The target was an AsnC family transcriptional regulator from Actinomycetota.

Target sequence: MITGYRATVDLRALNRPVQALLAVRIRPPSREVIEGFKTYLMTLPEVLSVYVVAGSDDFLVHVAVPDVDRLHAFLMDRFSGRREVVDFRSSIIYQHVAGEAIAPLE

Starting nanobody, numbered sequentially along the chain: QVQLQESGGGLVQAGGSLRLSCAGSGRIDDSYAMAWFRQAPGKEREFVSSINWGSGYTVYRDSVKGRFTIARDNAANAVYLQMNSLKPEDTAVYYCAARDFRRGKLYWGQGTQVTVSS

All structures and all gains or losses in binding described here came from computation, and none from experiment.

The first mutant was A33S/L106M. In the starting nanobody, A33 in CDR1 only grazed target M76, and L106 in CDR3 rested against target S80. The mutant was expected to be a much stronger binder and became the parent. S33 and binder F101 now pressed against M76, while M106 stayed on S80. Binder A35 and F37 lost their packing with M76, and binder E44 its salt bridge to target R83. A better fit around the target methionine may explain the gain, although neither edit could be credited alone.

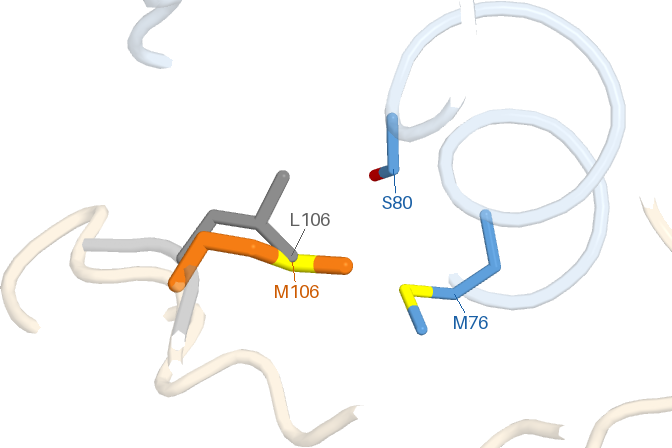
L106M beside target M76 and S80, with the old side chain in gray, the new one in orange and target residues in blue. Throughout, dashed lines are the polar contacts of just the one model drawn; the text follows the consensus of the predictions, so the two can differ.

S55E/R99E replaced a CDR2 serine that hydrogen-bonded to target D69 and a CDR3 arginine that lay against target M76 and F88, bonding to the F88 backbone. The pair was predicted to weaken binding greatly, and no reliable complex emerged. Glutamate could plausibly repel D69 from position 55, and at position 99 it could not donate the arginine's hydrogen bond.

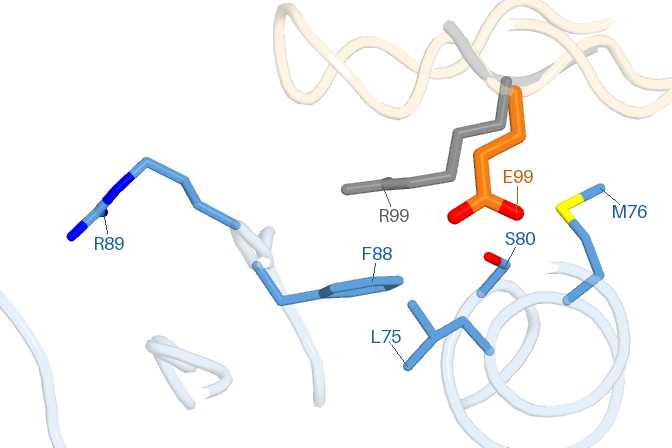
R99E overlaid on the parent's pose, near target M76, F88 and R89.

In R99I/F101D, the same arginine changed along with F101 in CDR3, whose ring covered target H72, L75 and M76. A much weaker binder was expected, and its placement on the target was uncertain. Losing a hydrogen-bond donor and bringing a charge to a largely nonpolar patch may both have contributed.

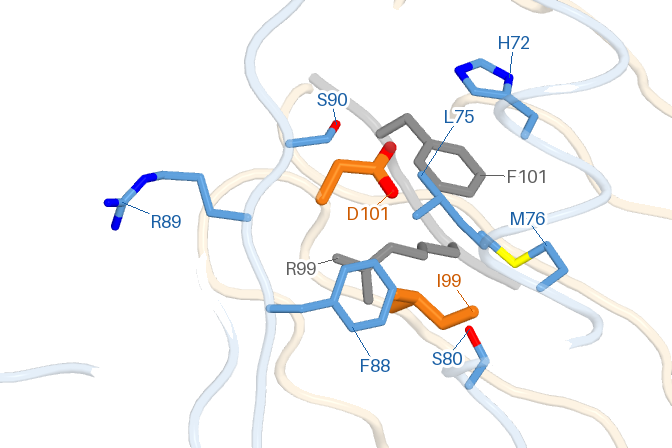
R99I/F101D among target H72, L75, M76 and F88.

Y57K/R99S combined another replacement of the arginine at target F88 with an edit in CDR2, where Y57 lay across target D69, R70 and A73 and hydrogen-bonded to R70. These edits were predicted to weaken binding severely, leaving no dependable pose. Serine was probably too short to reach F88, and lysine would have exchanged a broad ring for a positive charge near R70.

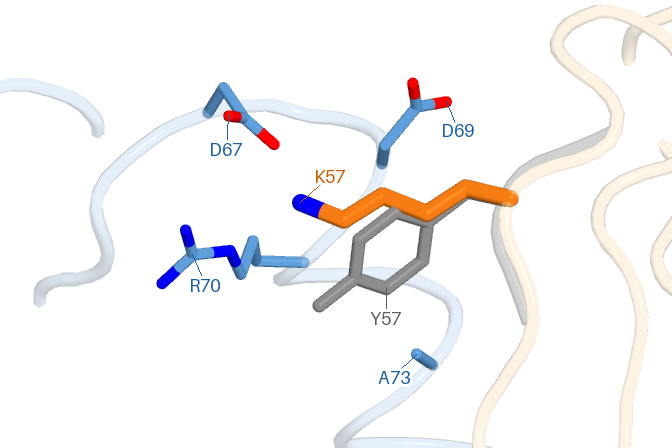
Y57K superimposed on the parent's pose, with target D69, R70 and A73.

N52L/R99Y altered R99 together with N52 in CDR2, which hydrogen-bonded to both the backbone and the side chain of target D69. This mutant was expected to be a far weaker binder, and its contacts could not be assigned with confidence. Leucine lacks the amide that held D69, and a rigid tyrosine may have been unable to follow the arginine's path to target F88.

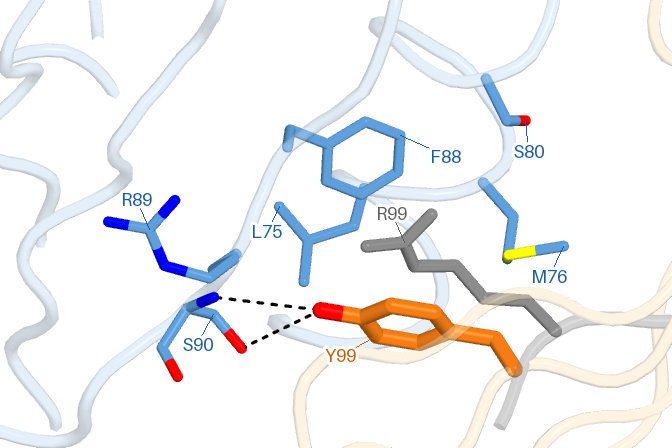
R99Y and the surrounding target residues, including M76, S80 and F88.

S55Y/R99N changed the serine bonded to target D69 and the arginine bonded to target F88. Binding was predicted to weaken sharply, with no trustworthy arrangement of the chains. Tyrosine may have crowded D69, or asparagine fallen short of F88. Because every R99 edit so far had been paired with another, the shared losses suggested that this position mattered without isolating its effect.

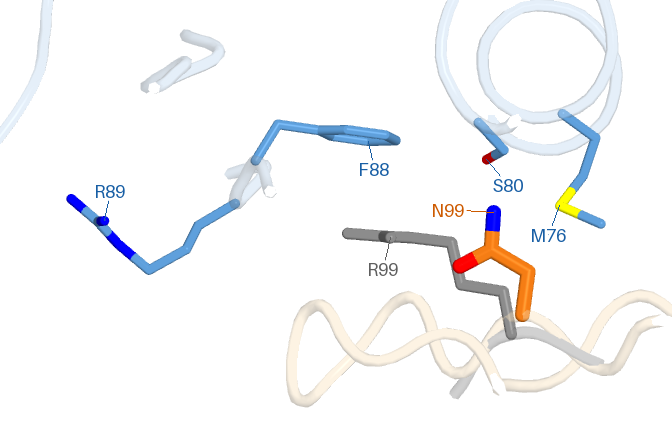
R99N placed on the parent's pose, near target M76, S80 and F88.

The single edit A35M lengthened a CDR1 side chain that made only glancing contact with target M76. It was predicted to weaken binding greatly, and the binding mode was unresolved. The alanine probably occupied a space too tight for methionine, since light contact need not mean room to grow.

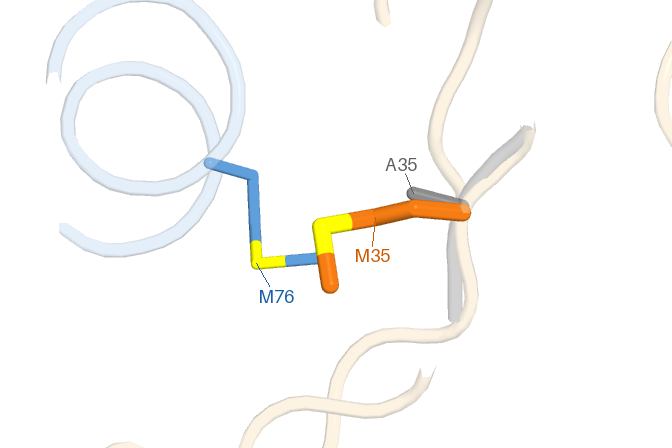
A35M overlaid on the parent's pose beside target M76.

S55N exchanged the CDR2 hydroxyl that bonded to target D69 for an amide. The result was expected to be a much weaker binder and could not be positioned reliably. Asparagine can also donate hydrogen bonds, so the site seemed to depend on serine's small size or exact geometry as well as its polarity.

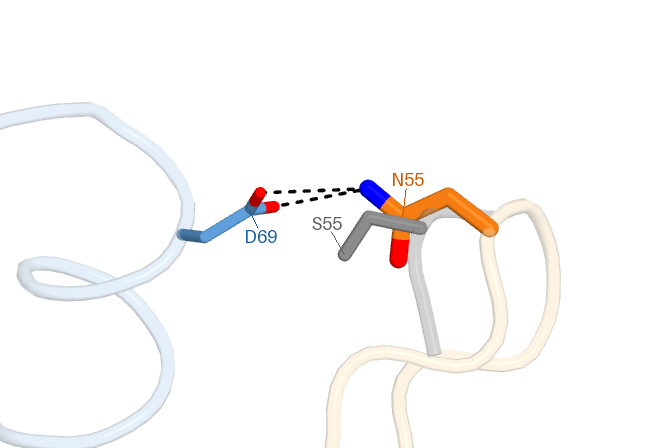
S55N next to target D69.

S50E introduced an acid at a CDR2 position that brushed target A73 and M76. A large weakening of binding was predicted, without a credible model of the complex. The longer, charged side chain would probably have been buried against these nonpolar residues, and might also have repelled target D77.

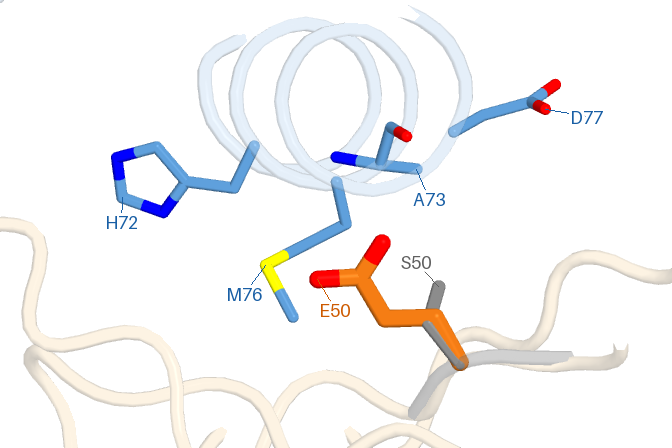
S50E on the parent's pose, with target A73, M76 and D77.

Y57P replaced the CDR2 ring that spanned target D69, R70 and A73. This edit was predicted to weaken binding severely, and the pose was left in doubt. Proline would have given up the tyrosine's flat surface and its hydrogen bond to R70, and may also have distorted the binder's backbone.

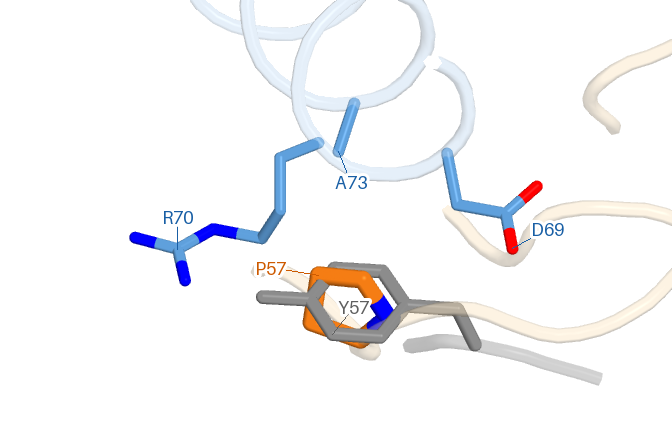
Y57P facing target D69, R70 and A73.

S50I/S55Y enlarged two CDR2 serines, the first in faint contact with target A73 and M76 and the second bonded to target D69. The mutant was expected to be a far weaker binder, with no well-defined interface. Crowding was a plausible cause, consistent with the earlier enlargements at each position. Like every mutant since A33S/L106M, it was not carried forward.

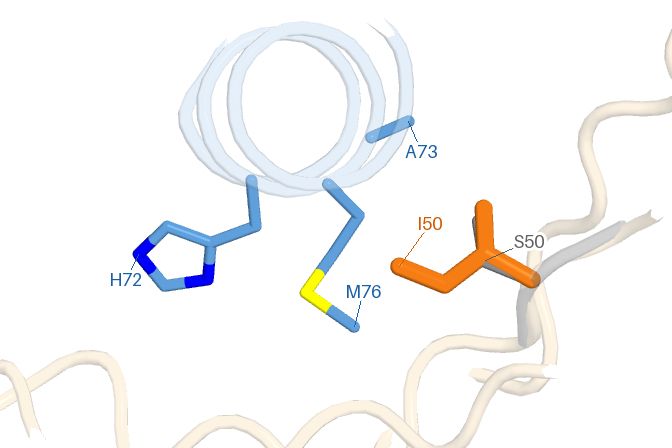
S50I superimposed on the parent's pose, near target H72, A73 and M76.

R99K changed only the CDR3 arginine that rested on target M76 and F88 and bonded to the F88 backbone. It was predicted to strengthen binding, and this mutant became the parent, retaining A33S/L106M. K99 preserved the arginine's contacts, while binder F101 now reached F88 as well. Unlike the earlier replacements, lysine kept a long, flexible chain with a positively charged donor at its tip, and its slimmer end may have let the neighboring ring settle closer.

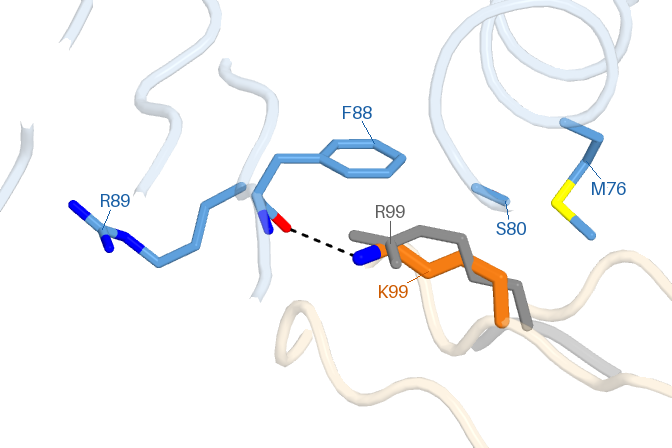
R99K with target M76, S80, F88 and R89.

N52I put a branched hydrocarbon in place of the CDR2 amide that held the backbone and side chain of target D69. Relative to the new parent, a much weaker binder was expected. I52 sat against target D69 and H72 but made no hydrogen bonds to them. Elsewhere, binder Y57 recovered a hydrogen bond to target R70 that the new parent lacked, and framework W108 lost its contact with target G81. Nonpolar packing apparently could not make up for the asparagine's bonds.

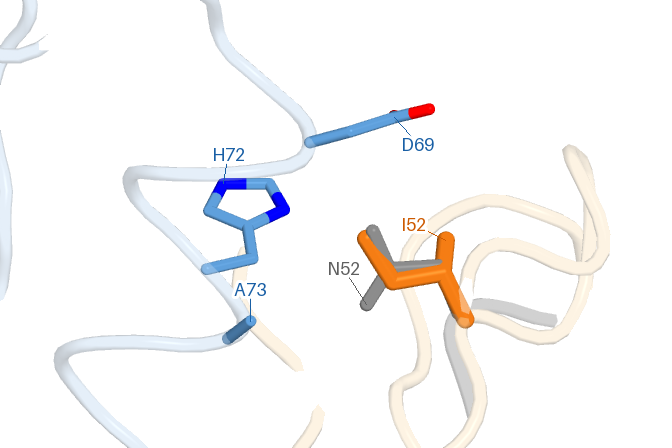
N52I alongside target D69, H72 and A73.

S50G/M106A trimmed S50 in CDR2, which in this parent lay against target M76, and M106 in CDR3, which met target S80. Together the edits were predicted to weaken binding. The nanobody adopted a different pose, with G50 just grazing target T39 and T43, and A106 grazing target P45. Shortening both side chains may have removed support for the original pose, but their separate effects were unknown.

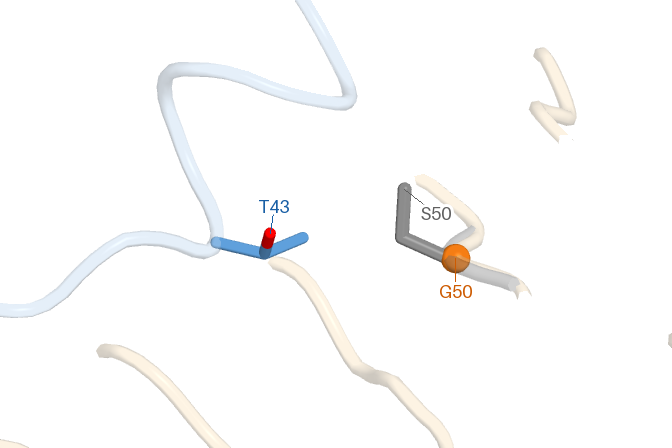
S50G near target T43, with the parent laid onto the mutant's pose.

F101L substituted an aliphatic side chain for the CDR3 ring that contacted target H72, L75, M76 and F88. The mutant was expected to be a far weaker binder. Yet L101 touched the same residues, and its backbone gained hydrogen bonds to target S90, although binder W108 no longer rested on target G81. These contacts did not readily explain so large a loss; leucine may simply have filled the site less completely.

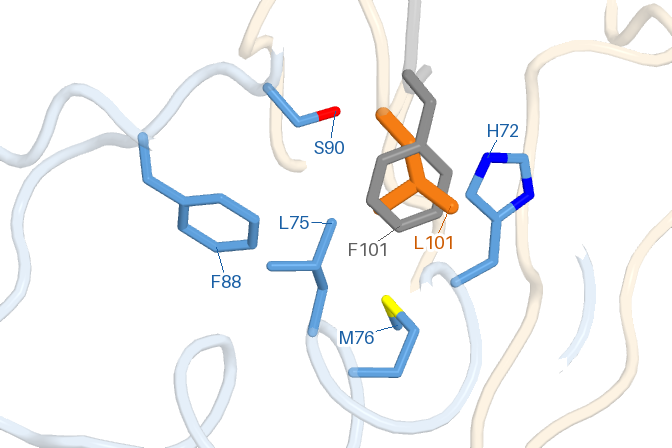
F101L among target H72, L75, M76, F88 and S90.

S33I/F101Q changed the CDR1 serine lying against target M76 and the ring covering target H72, L75, M76 and F88. The combination was predicted to weaken binding greatly and gave no convincing complex. Isoleucine may have crowded M76, while glutamine would have placed a polar group on a mostly hydrophobic surface.

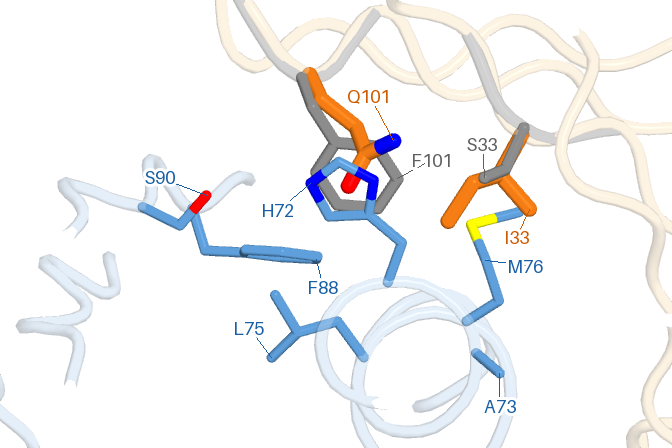
S33I/F101Q overlaid on the parent's pose, with target H72, L75, M76 and F88.

The best design overall was A33S/R99K/L106M, as no edit after R99K was retained. Its interface was modelled with confidence, and it was expected to be a much stronger binder than the starting nanobody.

Final sequence: QVQLQESGGGLVQAGGSLRLSCAGSGRIDDSYSMAWFRQAPGKEREFVSSINWGSGYTVYRDSVKGRFTIARDNAANAVYLQMNSLKPEDTAVYYCAAKDFRRGKMYWGQGTQVTVSS

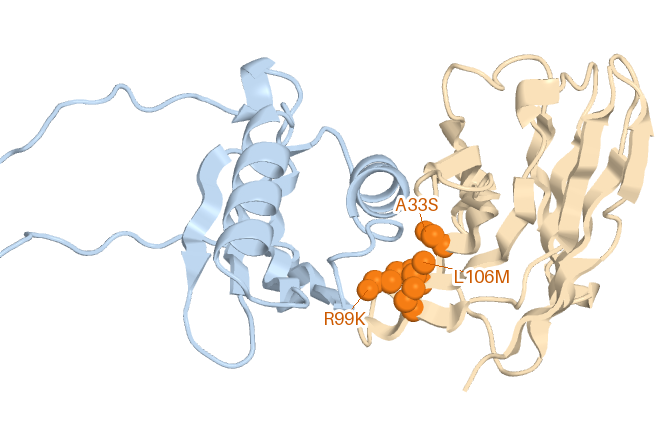
The final complex, with the target in pale blue, the binder in pale orange and the side chains of A33S/R99K/L106M as orange spheres.

Taken together, the predictions favored a binder that enclosed target M76 and made hydrogen bonds on either side of it. In CDR3, this meant phenylalanine at 101 over target H72, L75, M76 and F88, and a long, positively charged donor at 99 reaching the F88 backbone, with lysine preferred to arginine. In CDR2, it meant the compact polar side chains of N52 and S55 at target D69, and the Y57 ring across target D69, R70 and A73. Small residues suited binder positions 33, 35 and 50 around M76, and S33 was favored in combination with M106 at target S80. Framework residues completed the interface, although they were never varied: F47 met target M76 and D77, F37 met target S80 and G81, W108 met G81, and E44 paired with target R83. The predictions argued against adding bulk or negative charge around M76, enlarging binder S55, trading the hydrogen bonds to D69 for nonpolar contact, and giving up the aromatic ring at binder position 57 or 101.